A leucine on a strand of the carboxypeptidase-like protein from Hoylesella shahii marks this site, with side chains from the CDR3 loop of a nanobody binder gathered around it. Every structure and outcome here is a computed prediction, with no experimental measurement behind it.

The target sequence is MLLAGLFLVIGTALADDRFSGVVTASDTGEPIVGATVKVVGTTLGTVTDLDGKFFIDAPDGAKLEISYVGMTSKTLKAAKQMNIKLEPNSKVLEEVGVMGYGNFIEYGC

The starting nanobody is QVQLQESGGGLVQAGGSLRLSCAASGIDFRRYMMGWYRQAPGKEREFVATIDVLGNTYYADSVKGRFTISRDNAKNTVYLQMNSLKPEDTAVYYCAAGRMFNLDNDGDDKYYKYWGQGTQVTVSS

Backbone model:
Amino acid sequence: MLLAGLFLVIGTALADDRFSGVVTASDTGEPIVGATVKVVGTTLGTVTDLDGKFFIDAPDGAKLEISYVGMTSKTLKAAKQMNIKLEPNSKVLEEVGVMGYGNFIEYGC
Amino acid sequence: QVQLQESGGGLVQAGGSLRLSCAASGIDFRRYMMGWYRQAPGKEREFVATIDVLGNTYYADSVKGRFTISRDNAKNTVYLQMNSLKPEDTAVYYCAAGRMFNLDNDGDDKYYKYWGQGTQVTVSS
């Protein structure tokens, strides 16, 4: 079996395995469904599936921006089998969950 | 080897219905967005519908309310149900599969990696 076959094996056996990963919430460990995975500097991307997994045909050396509503976005270099944890954006969630109608600032008027 | 094979095309009278199927092989189907495009003679290929990995659907304005895209991941198949067909729906219909798309333009076909050979739909008046 030839070592040139390694090059051919990469070209044939791994058509679906260039760059991939899973996105989870750092606080719960649960998969994040529908997170946007964007190639930095472009409008191109994909979304995570029901298992929080994504597969993307980004160019080599690309950086990915992972984002989801209510989470702090994360940017990292594309790699095979990435494990990405997003942190809740506590400033946004605190304002929605804590403030309600009777916002302390509004009341102080 | 990746193959997308369309079927279900044919001749139908205006107001009729057809259901197109596209069977995929050589890919992990559930990880791919699937789309339908069409091309009439002398015209550019145009977007019809897309379904993403979550099952969200997107349609060209010209087919909204008449066409329905769906997928069956167990059968590695995407469908296009075409109702209330009009003569202007006459075209070759192409199935497409991709893992990256233009987030700002759902109909952008430049990033679909795999394409079927097409099935003819002819709508007579």

Numbering runs sequentially along each chain, not by an antibody scheme. The leucine is the target's Leu44, and its neighbours Thr43 and Gly45 form backbone hydrogen bonds with CDR3. The binder's CDR2 rests on the target's Val33, Asp49 and Leu50, while CDR1 reaches the target's Asp16, Asp51 and Phe55. Each round makes substitutions in the incumbent, the best binder so far, and is judged against it.

## Round 1

Gain, loss or no change from L54Q?

A large predicted loss. The binder's Leu54, in CDR2, lies against the target's Val33, Asp49 and Leu50, and with glutamine the complex cannot be modelled reliably. A polar amide probably suits this largely hydrophobic patch poorly. The starting design remains the incumbent.

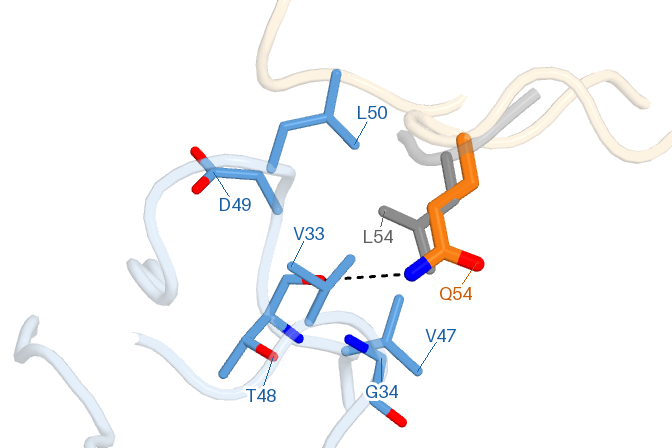
L54Q beside the target's Val33, Asp49 and Leu50, with the old side chain gray, the new one orange and target residues blue. Each close-up shows one of several predicted models, with close polar atoms joined by dashes; only those that persist from model to model count as bonds in the text.

## Round 2

How does M100L affect complex formation?

It is predicted to be strongly favoured. Leucine at this CDR3 position touches the same target residues as methionine: Leu44, Gly45, Ile56 and Asp57. The binder's Arg99 even loses a backbone hydrogen bond to the target's Thr46, so contacts alone do not explain the gain. Perhaps the less flexible leucine fills the space at a lower cost in mobility. M100L is carried forward.

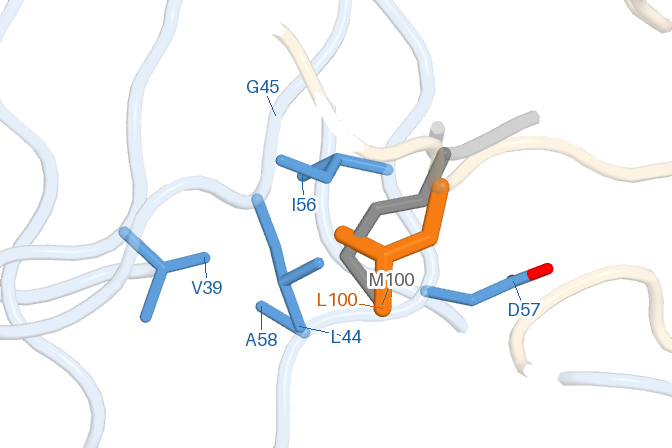
M100L among the target's Leu44, Gly45, Ile56 and Asp57.

## Round 3

Briefly, what does L54F/L103Y do to binding?

It greatly impairs predicted binding. The binder's Leu54 covers the patch around the target's Val33, while Leu103, in CDR3, nestles against the target's Lys38, Thr43, Leu44 and Gly45. With aromatic rings at both positions, no dependable arrangement emerges. Bulk is a plausible cause, though either substitution could be responsible. Neither is kept.

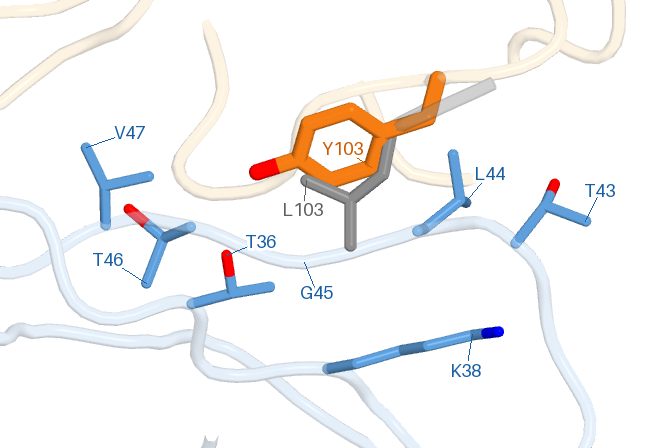
L103Y near the target's Lys38, Thr43, Leu44 and Gly45.

## Round 4

Is F101Y a gain, a loss or no change?

A predicted gain. This CDR3 residue keeps its backbone hydrogen bond with the target's Gly45 and still leans on Thr46, though it no longer packs against Gly45. The binder's Leu103 now reaches that threonine too. Tyrosine preserves the ring and adds a hydroxyl, which may suit a partly polar surface. F101Y joins M100L in the incumbent.

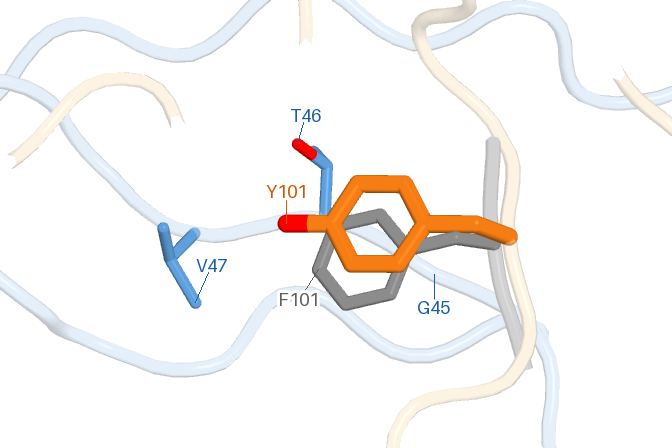
F101Y alongside the target's Gly45, Thr46 and Val47.

## Round 5

What happens to complex formation with R99G/Y101L?

It is predicted to be strongly disfavoured. In the incumbent's CDR3, Arg99 forms salt bridges with the target's Asp17 and Asp57, hydrogen-bonds to the backbone of its Asp16 and rests on its Phe55. Glycine removes that side chain, while leucine replaces the ring lying on the target's Thr46. The variant has no trustworthy placement, the two effects cannot be separated, and both substitutions are dropped.

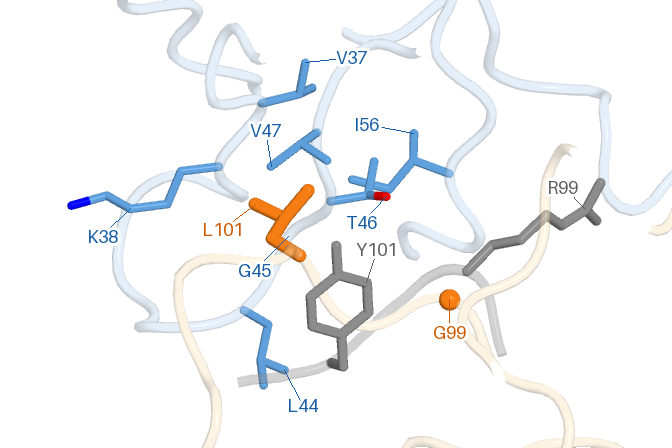
R99G/Y101L laid onto the earlier design's pose, near the target's Gly45, Thr46 and Ile56.

## Round 6

In short, how does binding fare with M33I?

It is predicted to suffer badly. The binder's Met33, in CDR1, has no consistent target contact, and isoleucine only grazes the target's Thr46. Yet the binder shifts: its Leu54 picks up the target's Val47, but its Arg99 and Leu100 lose their salt bridge and packing, respectively, with the target's Asp57, and its Leu103 leaves the target's Thr46. Methionine may help position the loops, and it stays.

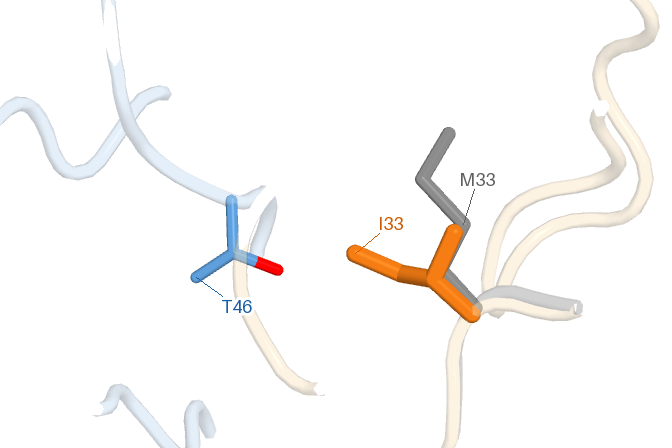
M33I by the target's Thr46, with the old binder laid onto the new pose.

## Round 7

Gain, loss or no change from Y101N/L103I?

A large computed loss. The binder's Tyr101 and Leu103 make backbone hydrogen bonds with the target's Gly45 and Thr43, respectively, and the variant cannot be placed with confidence. Such bonds may depend on side chains seating the loop, which losing a ring or moving a branch closer to the backbone could upset. The incumbent stands.

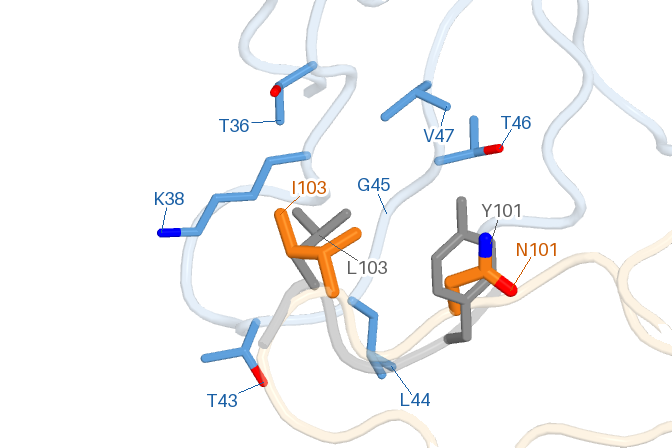
Y101N/L103I along the target's Thr43, Leu44, Gly45 and Thr46.

## Round 8

What does K113H mean for complex formation?

The prediction is that it is heavily disfavoured. Neither lysine nor histidine at this CDR3 position holds a lasting contact with the target, so the contacts offer no explanation. An effect on loop shape or charge is possible. The binder keeps Lys113.

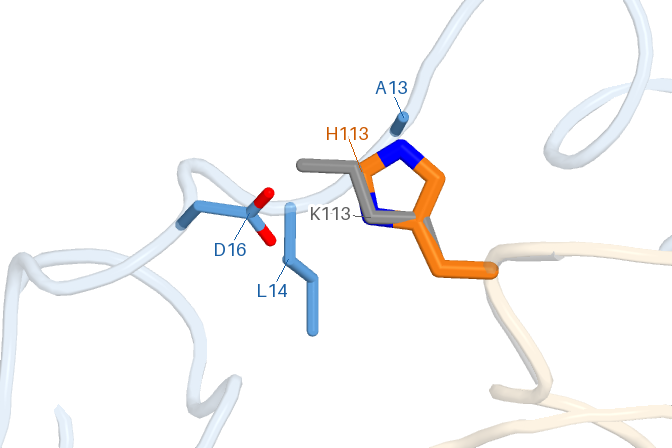
K113H with the target's Ala13, Leu14 and Asp16, the old binder laid onto the new pose.

## Round 9

Briefly, what does Y111R do to binding?

It severely impairs modelled binding. The binder's Tyr111, in CDR3, lies against the target's Leu44, and arginine leaves the complex without a well-defined arrangement. A flexible, charged side chain is probably a poor replacement for a ring covering a leucine. The substitution is set aside.

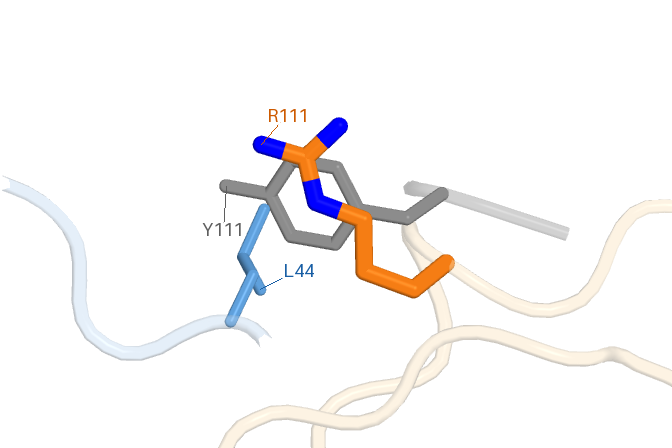
Y111R next to the target's Leu44.

## Round 10

Does D104Y/Y111F bring a gain, a loss or no change?

A gain is predicted. In the incumbent's CDR3, Asp104 has no stable target contact, whereas tyrosine there settles against the target's Thr43. The binder's Phe111 maintains the contact with the target's Leu44 without a hydroxyl. Added packing and a more hydrophobic ring could each help, but this round cannot divide the credit. Both are carried forward with M100L/F101Y.

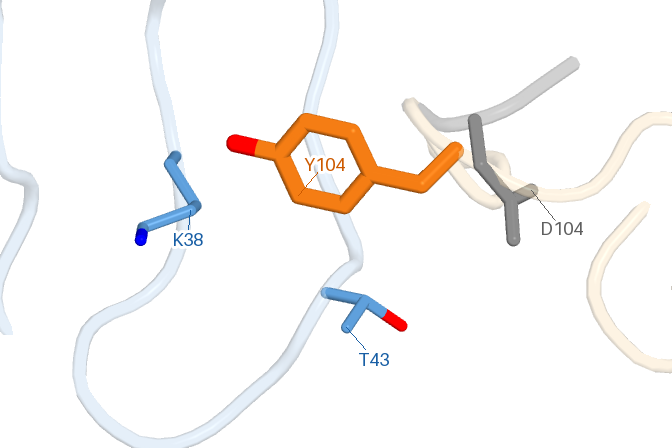
D104Y near the target's Lys38 and Thr43.

## Round 11

How does L103H affect complex formation?

It is expected to be strongly disfavoured. The binder's Leu103 now fits against the target's Lys38, Leu44, Gly45 and Thr46, and histidine yields no convincing model of the complex. A flat, polar ring probably cannot match leucine's aliphatic fit. The incumbent is unchanged.

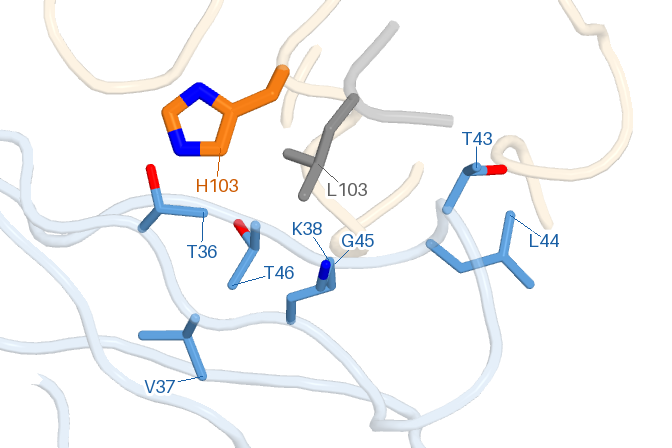
L103H laid onto the earlier design's pose, among the target's Lys38, Leu44, Gly45 and Thr46.

## Round 12

In brief, how does binding respond to F111V?

Predicted binding weakens. Valine still touches the target's Leu44. The binder's Leu100 also gains contact with the target's Gly45, and its Tyr101 hydrogen-bonds to the backbone of the target's Val47. These additions apparently fail to offset the smaller side chain, which probably covers less of the target's leucine. The binder retains Phe111.

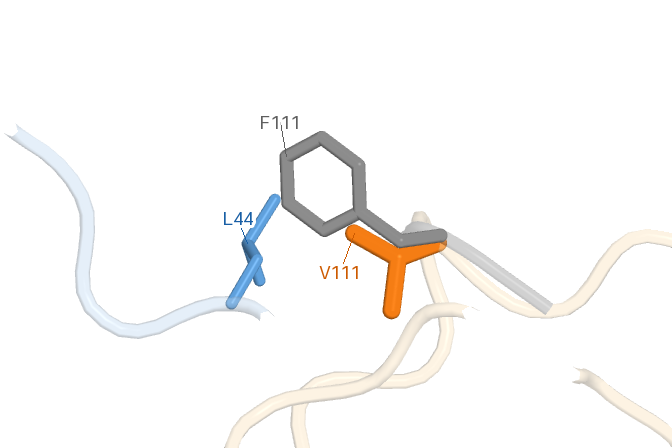
F111V beside the target's Leu44.

## Round 13

Gain, loss or no change from L54F/L103R?

A large predicted loss. Phenylalanine again enlarges the CDR2 residue facing the target's Val33 and Leu50, and arginine brings a positive charge to where leucine meets the target's Lys38. The variant's position is uncertain, so crowding and repulsion are only candidate causes. L54F is never tested alone, leaving its share unknown. Both leucines stay.

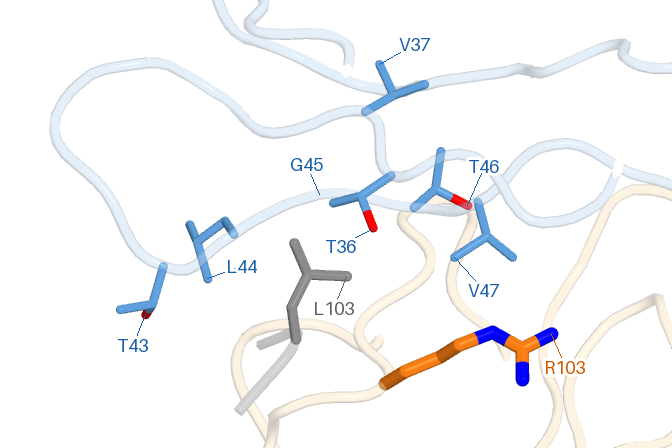
L103R laid onto the earlier design's pose, near the target's Thr36, Leu44 and Thr46.

## Round 14

What happens to complex formation with L103N?

It is computed to be strongly disfavoured. Asparagine is close to leucine in size, yet the fit against the target's Lys38 and Leu44 through Thr46 gives way to an unreliable model. Together with histidine, this suggests that the position needs hydrophobic character as well as a suitable size. The incumbent holds.

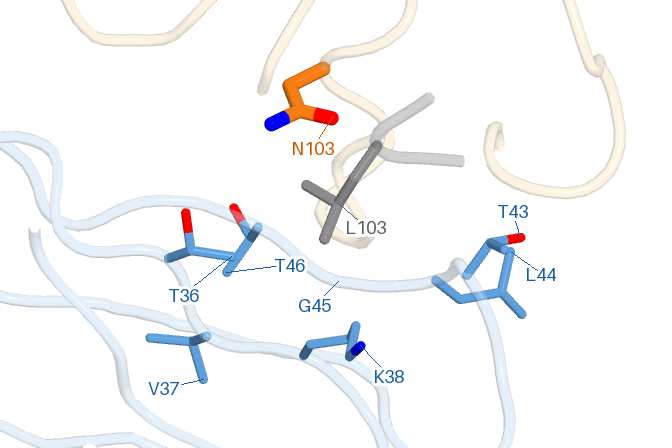
L103N laid onto the earlier design's pose, by the target's Lys38, Thr43 and Leu44.

## Round 15

Briefly, what does R99Y do to binding?

It sharply impairs predicted binding. The incumbent's Arg99 lies against the target's Phe55 and Asp57, forming a salt bridge with the latter. With tyrosine, no credible placement is found. A ring could offer packing but cannot supply the charge, which is probably important here. Arginine is kept.

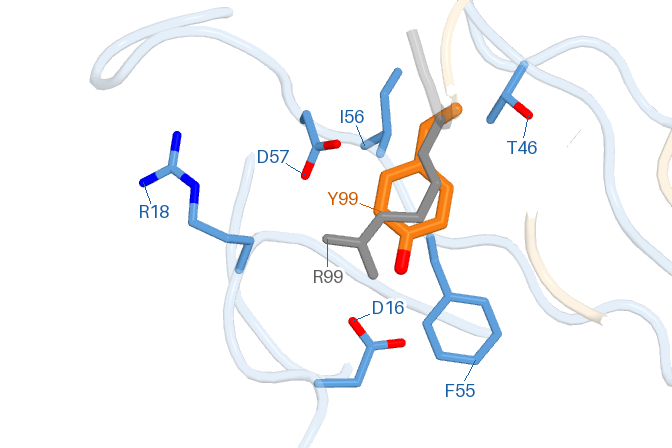
R99Y laid onto the earlier design's pose, with the target's Asp16, Phe55 and Asp57.

## Round 16

Is Y104S a gain, a loss or no change?

A predicted loss. Serine gives up tyrosine's contact with the target's Thr43, probably because it is too short, although the binder's Leu100 gains contact with the target's Gly45. This single substitution suggests that the binder's Tyr104 contributes in its own right, and it remains.

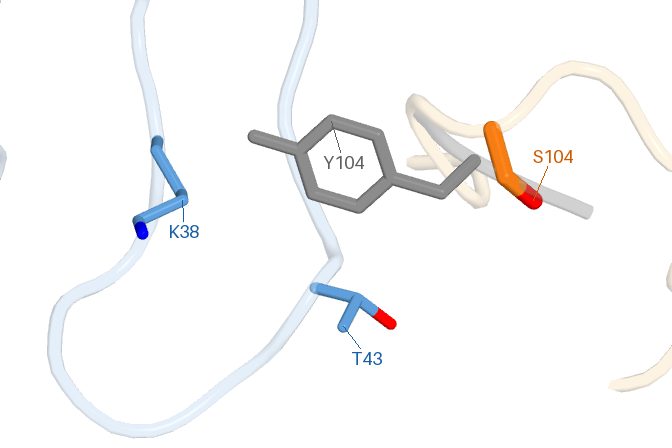
Y104S close to the target's Lys38 and Thr43.

## Round 17

How does D52G affect complex formation?

It is predicted to be heavily disfavoured. The binder's Asp52, in CDR2, only brushes the target's Val47, yet glycine leaves the complex poorly defined. So faint a contact does not explain the result. Glycine may loosen the loop that presents the binder's Val53 and Leu54. The substitution is not kept.

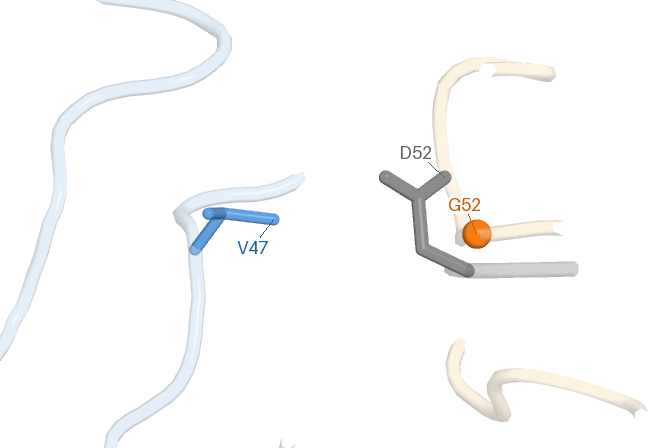
D52G near the target's Val47.

## Across the rounds

Which design ranks highest?

The one carrying M100L/F101Y/D104Y/Y111F, which is predicted to bind far better than the start and has a confidently modelled interface.

Its sequence is QVQLQESGGGLVQAGGSLRLSCAASGIDFRRYMMGWYRQAPGKEREFVATIDVLGNTYYADSVKGRFTISRDNAKNTVYLQMNSLKPEDTAVYYCAAGRLYNLYNDGDDKFYKYWGQGTQVTVSS

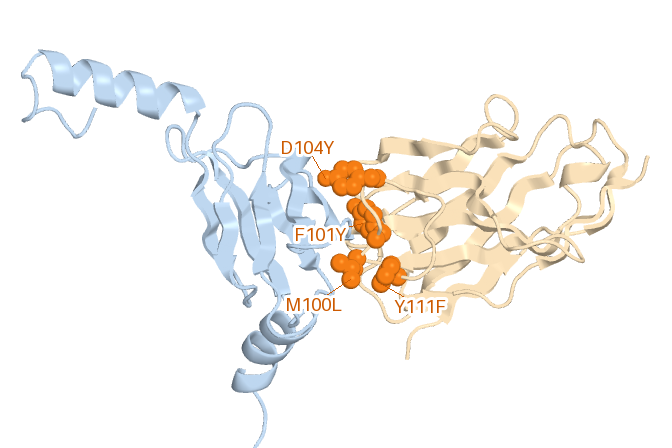
The whole final complex, with the target pale blue, the binder pale orange and the side chains of M100L/F101Y/D104Y/Y111F as orange spheres.

What does this target want from a binder?

The predictions favour a CDR3 that runs along the target's strand, with binder positions 101 and 103 making backbone hydrogen bonds to the target's Gly45 and Thr43. Around the target's Leu44 they favour hydrophobic side chains: leucine at binder positions 100 and 103, and an aromatic ring at 111. Tyrosine does best among the residues tried at 101 and 104, lying on the target's Thr46 and Thr43. Beyond that strand, the binder's Arg99 supplies a positive charge for the target's Asp57, and its Leu54 covers the target's Val33, Asp49 and Leu50.

The predictions argue against polar replacements for the binder's leucines at 54 and 103, loss of arginine at 99, small side chains at 104 or 111, and arginine at 111. Aromatic rings at 54 and 103 also fare poorly, though only paired substitutions test them. Finally, the predictions favour keeping the binder's Met33, Asp52 and Lys113, where the substitutions tried are costly even though these residues have little or no contact with the target.